# A nanobody on the loops of a DapH/DapD/GlmU-related protein

The binder covers a patch of loops on a DapH/DapD/GlmU-related protein from Gammaproteobacteria. This surface mixes charged and polar side chains with glycines and isoleucines.

Target sequence: MLVKIFNKIVKPLIFTIKLAIRYKDPRFVFCCVITRNLPLSTKIPHPVGIVIGKENGVSIGERCTIMQNVTIGVKNLGDKNGPTIGDDVFIGANAVIVGDIIVGNNVKISANSFVDFNVPENSVVKSSNSIIIK

Starting nanobody sequence: EVQLVESGGGLVQPGGSLRLSCAASGYTGRIAYTGWYRQAPGKGREFVAAIRSRGSTNYADSVKGRFTISRDNSKNTVYLQMNSLRAEDTAVYYCAAKTFSGDGGRYWGQGTQVTVSS

Backbone model:
């Protein structure tokens, strides 16, 4: 009982409590699900709706920026490896980054991108839109 | 380009130990991920263990607690310490690496045979 409560409830909260103290923002606890430590250099301007899974399955490099409503995790339940994200990556709002993939250094991921493929360094991932004028 | 060479395979009794090595050469400064995979006859390759450039490690459930992955950065070498070996651990073990540059594809070694037999 107590060990299961600690592992399922208390331990995941520790990560978000640390972030709430670090950034002086309680929204990390109330509005995010982050089950891992983040580099001290991480910028999170709007800590709302961010989901970063698996403590050892996801790696995030230095000086990254993570906007609101970003999901970073394994692609399928039971997978051991999720994304390995390099340094100086910008992750736009509502982006979804999943799978055993590499996101290279100095990548910019535009808002609303779905990324389940490897991204070479110094690249920009864009989402597409169309306009139908009547 | 990264080149990977495995060594340390062999024949061992059940309950025994082996240490596999994966030496990397060439374009090694950008390795993001080094892992071990294995392939038994007639089966697909399966994940065994991985170590990321920042030091975090992952293991397949079947080897957790028996196998340990580690790295010596001065030698560009990743190790897999395999303890309490069982017959089902018999396979060709492959080292694999991913880099932050290029297309993010996986580089493979040639493999080293591990046979656990009484």
């Amino acid at each position: 009982m107590l060990v299961k409560i600690f592992n399922k409830i208390v331990k995941p909260l520790i990560f978000t409590i640390k972030l709430a103290i670090r950034y002086k923002d309680p929204r990390f606890v109330f509005c995010c699900v982050i089950t891992r430590n983040l580099p001290l250099s991480t910028k999170i301007p709007h800590p709302v709706g961010i989901v970063i899974g698996k403590e050892n399955g996801v790696s995030i490099g230095e000086r990254c920026t993570i906007m609101q409503n970003v999901t970073i995790g394994v692609k399928n339940l039971g997978d051991k490896n999720g994304p390995t994200i390099g340094d100086d990556v910008f992750i736009g709002a509502n982006a979804v980054i999943v799978g055993d993939i590499i996101v290279g250094n100095n990548v910019k991921i535009s808002a609303n991108s779905f990324v389940d493929f490897n991204v070479p360094e110094n690249s920009v991932v864009k989402s597409s839109n169309s306009i139908i004028i009547k | 380009e990264v080149q990977l060479v495995e060594s340390g395979g062999g024949l061992v009794q059940p309950g025994g130990s082996l240490r596999l090595s994966c030496a990397a050469s060439g374009y090694t400064g950008r390795i993001a991920y080094t892992g071990w995979y294995r392939q038994a006859p007639g089966k697909g390759r399966e994940f065994v263990a991985a170590i990321r450039s920042r030091g975090s490690t992952n293991y397949a459930d079947s080897v957790k607690g028996r196998f340990t992955i580690s790295r010596d950065n001065s030698k560009n070498t990743v190790y897999l310490q395999m303890n309490s070996l069982r017959a089902e651990d018999t396979a060709v073990y492959y080292c694999a690496a991913k880099t932050f540059s290029g297309d993010g594809g996986r580089y493979w070694g040639q493999g080293t045979q591990v046979t656990v037999s009484s």

Every structure and binding outcome here comes from computed models of the complex, and none is measured. Residues are numbered sequentially along each chain, without an antibody scheme. Each mutant changes the binder and is compared with the running best, initially the starting nanobody.

## CDR2 and the middle of CDR3

Could changing Arg54 to Gln and Gly102 to Val boost binding? No, the prediction is for weaker binding. Arg54 forms a salt bridge with target Glu62, while Gly102 only grazes target Pro120. Neutral glutamine cannot keep that bridge, a plausible cost, but the mutant has no reliable placement and the two changes cannot be separated.

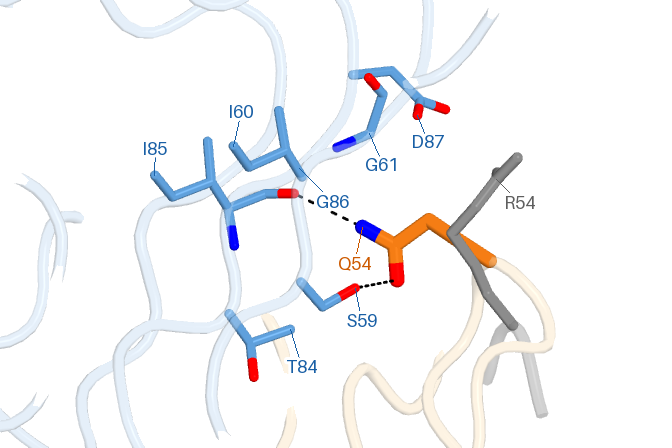
Binder Arg54 to Gln near target Ser59, Ile60 and Gly61, with the old side chain gray, the new one orange and target residues blue. These views use one predicted model apiece and draw its polar contacts as dashes; a bond that most other predictions lack is treated as absent in the text.

Is the mutant with Asn58 to Asp and Phe100 to Tyr a weaker or stronger partner? Much weaker, the models suggest. Asn58 rests against target Asn56 and hydrogen-bonds to target Asn81 and the Lys80 backbone. Phe100 lies on target Thr84, Gly86 and Ile102. The new pose is uncertain, but aspartate lacks asparagine's hydrogen-bond donor and tyrosine adds a hydroxyl to a packed ring, so either could be responsible.

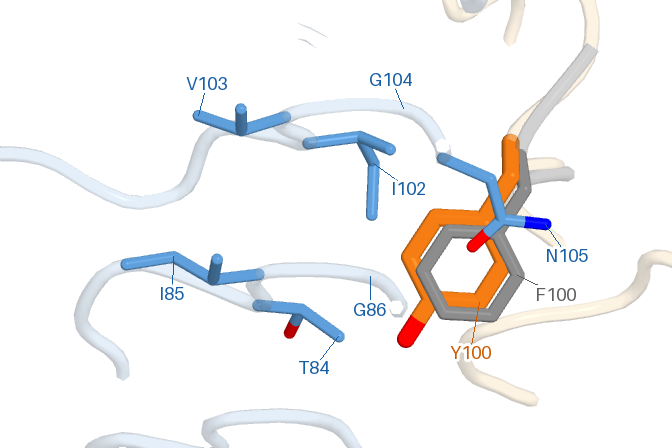
Binder Phe100 to Tyr, laid onto the earlier pose near target Thr84, Gly86 and Ile102.

What does Asn58 to Tyr alone do to affinity? It sharply reduces predicted affinity. No dependable pose emerges, but a bulky ring probably cannot reproduce the small amide's hydrogen bonds to target Lys80 and Asn81.

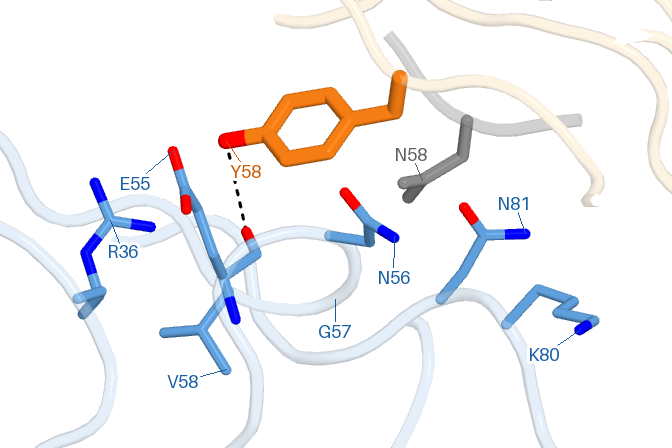
Binder Asn58 to Tyr beside target Asn56, Lys80 and Asn81.

Before Asp103 to Tyr goes on the order sheet, does it hurt binding? No, it is predicted to be essentially neutral. Aspartate brushes target Asn118, whereas tyrosine leans on target Pro120. Binder Arg30 switches its salt bridge from target Glu121 to Asp87, binder Phe100 trades target Ile102 for Asn105, and binder Ser101 gains a backbone hydrogen bond with target Glu121. These exchanges may cancel, and the change is not kept.

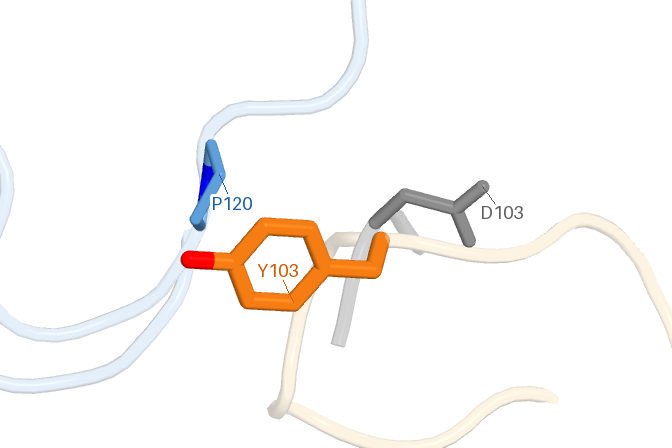
Binder Asp103 to Tyr beside target Pro120.

Would you agree that Asn58 to Tyr with Gly105 to Gln beats the running best? No, its modeled binding is far worse. Gly105 has no lasting target contact, and the mutant cannot be placed with confidence. Tyr58 is already costly alone, so losing the asparagine's hydrogen bonds may be explanation enough.

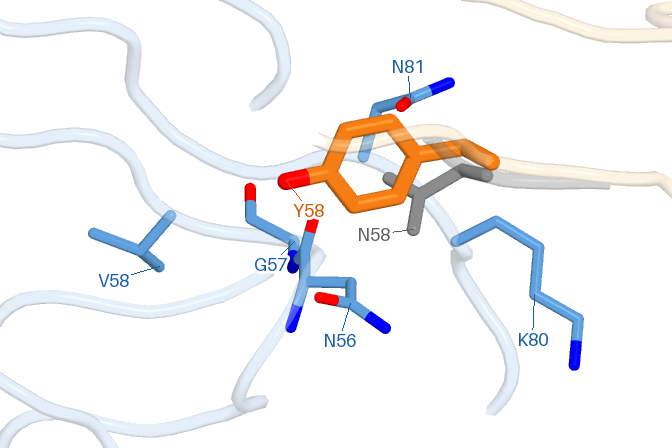
Binder Asn58 to Tyr, overlaid on the earlier pose near target Asn56, Lys80 and Asn81.

What verdict describes the predicted effect of Ser56 to Tyr with Asn58 to Phe? Decline, and a steep one. Ser56 makes no persistent contact, while Asn58 gives way to a ring that cannot replace its hydrogen bonds. That loss fits the earlier mutants, though the pose is unresolved and Tyr56 may contribute.

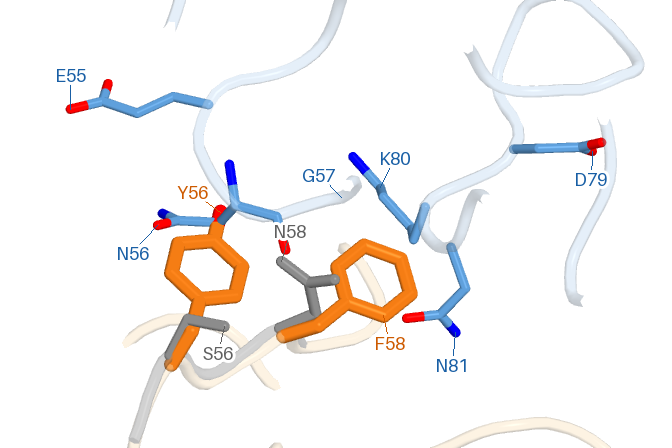
Binder Ser56 to Tyr and Asn58 to Phe, laid onto the earlier pose near target Asn56, Lys80 and Asn81.

Could Arg52 to Glu with Gly105 to Pro strengthen binding? No, binding is expected to fall greatly. Arg52 hydrogen-bonds to target Thr84 and the backbones of target Gly57 and Gly82. Glutamate is shorter and cannot donate those bonds. Proline could also distort CDR3, even at a position with no steady contact. Without a trustworthy pose, both reasons remain inferences.

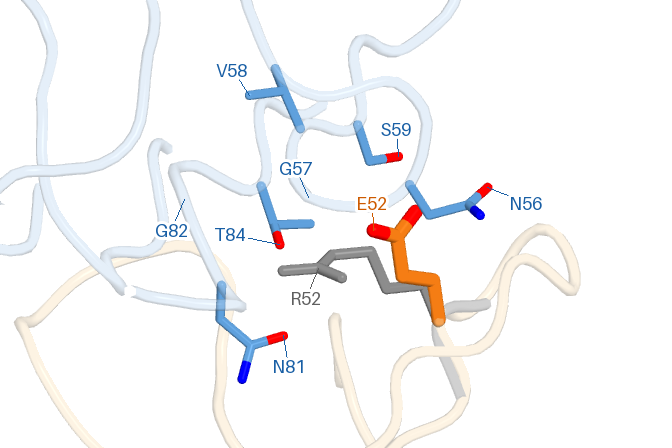
Binder Arg52 to Glu, overlaid on the earlier pose near target Gly57, Gly82 and Thr84.

## CDR1 and the ends of CDR3

Does Arg30 to Thr with Lys98 to Arg make a weaker or stronger partner? A much stronger one, by prediction. Thr30 gives up the salt bridge to target Glu121. Arg98 keeps lysine's salt bridge and backbone hydrogen bond with target Asp100 and its packing against target Ile102, and adds a hydrogen bond to target Asn118. Elsewhere, binder Arg54 gains a hydrogen bond to the target Ile60 backbone, and binder Phe100 reaches target Ile85.

Arginine's broad, donor-rich tip may let it serve several partners at once, but neither change is tested alone. Both carry forward in the new running best.

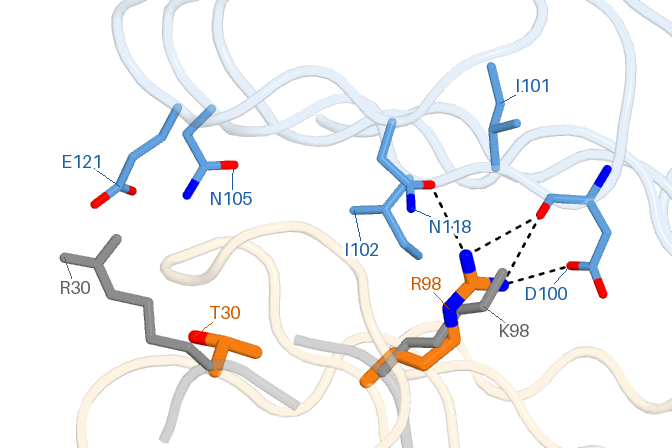
Binder Arg30 to Thr and Lys98 to Arg, with target Asp100, Ile102, Asn118 and Glu121.

What do Arg98 to His and Arg106 to Glu do to affinity? They lower it greatly in the models. Both arginines form salt bridges with target Asp100. The mutant's placement is unclear, but histidine is shorter and mostly neutral, and glutamate would probably repel that aspartate.

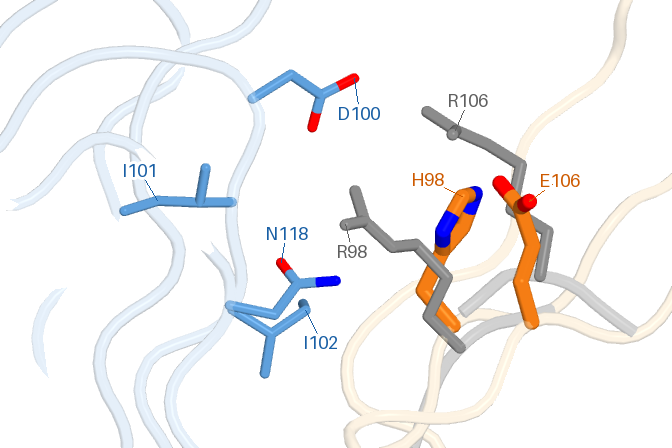
Binder Arg98 to His and Arg106 to Glu near target Asp100, Ile102 and Asn118.

## The rim of the interface

Does Tyr59 to Gly hurt binding? No, computed binding stays about level. Either residue only skims target Lys80, suggesting that the ring adds little to the interface. The running best keeps its tyrosine.

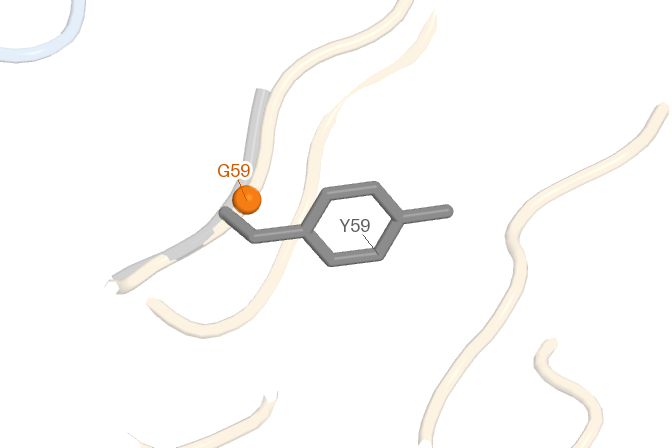
Binder Tyr59 to Gly, with no target residue close enough to be drawn.

Is it fair to claim that Tyr59 to Arg with Gly104 to Ser improves on the running best? No, it is predicted to bind far worse. Position 59 still just brushes target Lys80. Binder Gly104 lightly touches target Ile102 and Asn118, and serine settles against the latter. These contacts do not explain the drop, although repulsion from the lysine or lost loop flexibility might.

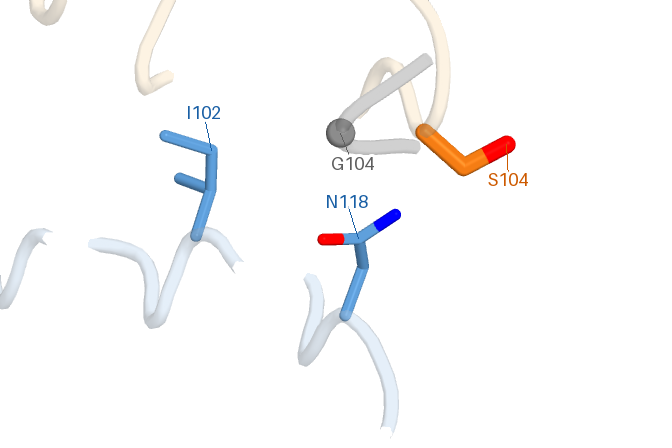
Binder Gly104 to Ser beside target Ile102 and Asn118.

## The surface around target Thr84 and Ile102

What is the predicted consequence of Phe100 to Val? Decline, by a wide margin. The ring spreads across target Thr84, Ile85, Gly86, Ile102, Gly104 and Asn105, a patch that valine scarcely reaches. New contacts from binder Ala32, Tyr33 and Thr57 do not make up the difference. The target's glycines leave backbone exposed, which probably suits a broad, flat ring.

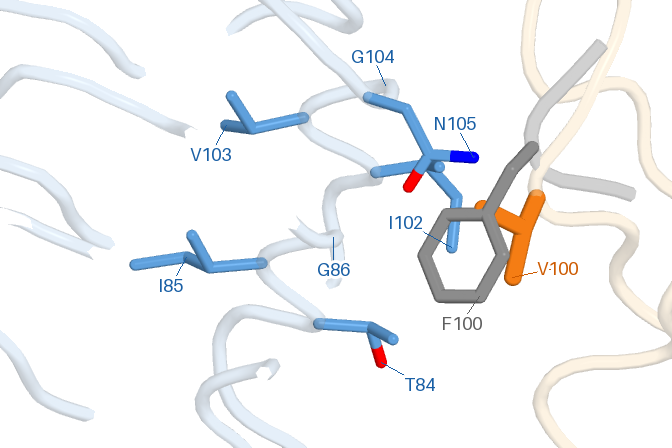
Binder Phe100 to Val near target Thr84, Gly86, Ile102 and Gly104.

Could Thr99 to Ser with Phe100 to Asn boost binding? No, the models point to a large loss. Thr99 only grazes target Ile102, whereas Phe100 packs extensively. Swapping the ring for a small polar amide is the likelier cause, though the changes come together and yield no reliable pose.

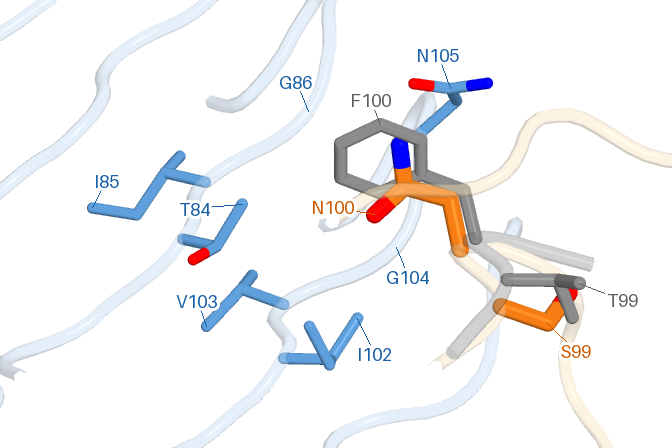
Binder Thr99 to Ser and Phe100 to Asn, laid onto the earlier pose near target Thr84, Gly86 and Ile102.

Is the Tyr33 to Val mutant a weaker or stronger partner? Stronger, it appears from the prediction. In the running best, tyrosine makes only glancing contact with target Asn81, Thr84 and Asp100. Valine packs against Thr84, perhaps because a compact nonpolar side chain fits that space better. This mutant becomes the running best.

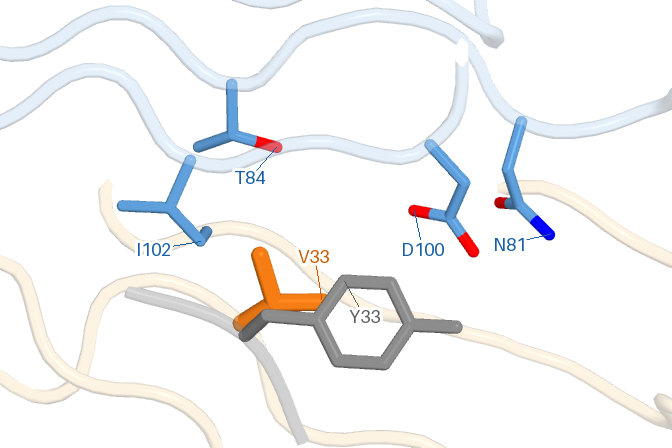
Binder Tyr33 to Val near target Asn81, Thr84, Asp100 and Ile102.

What happens to affinity with Phe100 to Leu and Arg106 to Lys? It is predicted to drop. Leucine retains packing only against target Gly86, lysine loses the salt bridge to target Asp100, and binder Arg54 slips off target Pro39. Either change could be responsible, and keeping hydrophobicity or charge seems insufficient to preserve the contacts.

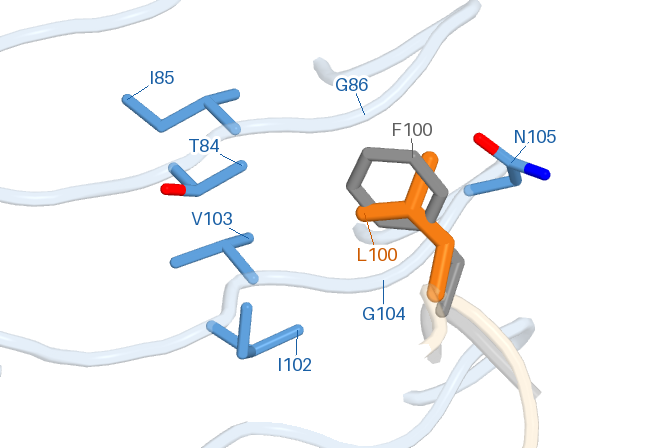
Binder Phe100 to Leu near target Thr84, Gly86 and Ile102.

## The whole interface

The best design overall carries Arg30 to Thr, Tyr33 to Val and Lys98 to Arg. It is predicted to bind far better than the start, with moderate confidence in its interface.

Final sequence: EVQLVESGGGLVQPGGSLRLSCAASGYTGTIAVTGWYRQAPGKGREFVAAIRSRGSTNYADSVKGRFTISRDNSKNTVYLQMNSLRAEDTAVYYCAARTFSGDGGRYWGQGTQVTVSS

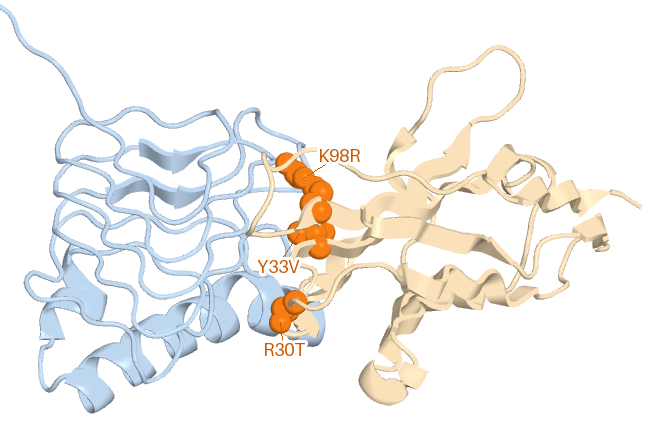
The final complex, with the target pale blue, the binder pale orange and side chains that differ from the start as orange spheres.

In CDR3, the predictions favor phenylalanine at 100 on the target's glycine-rich patch, and arginines at 98 and 106 paired with target Asp100. In CDR2, they favor hydrogen-bond donors: a small amide at 58, Arg52 reaching target Asn81 and Thr84, and Arg54 opposite target Glu62. In CDR1, compact valine is preferred to tyrosine at 33. Binder framework residues Phe47 and Asp61 also engage target Lys80, but are untested.

Single changes support the preferences at binder positions 33, 58 and 100, while the case for the arginines rests on paired changes. The predictions argue against aromatic rings at 58, smaller side chains at 100, and acidic replacements at 52, 58 or 106.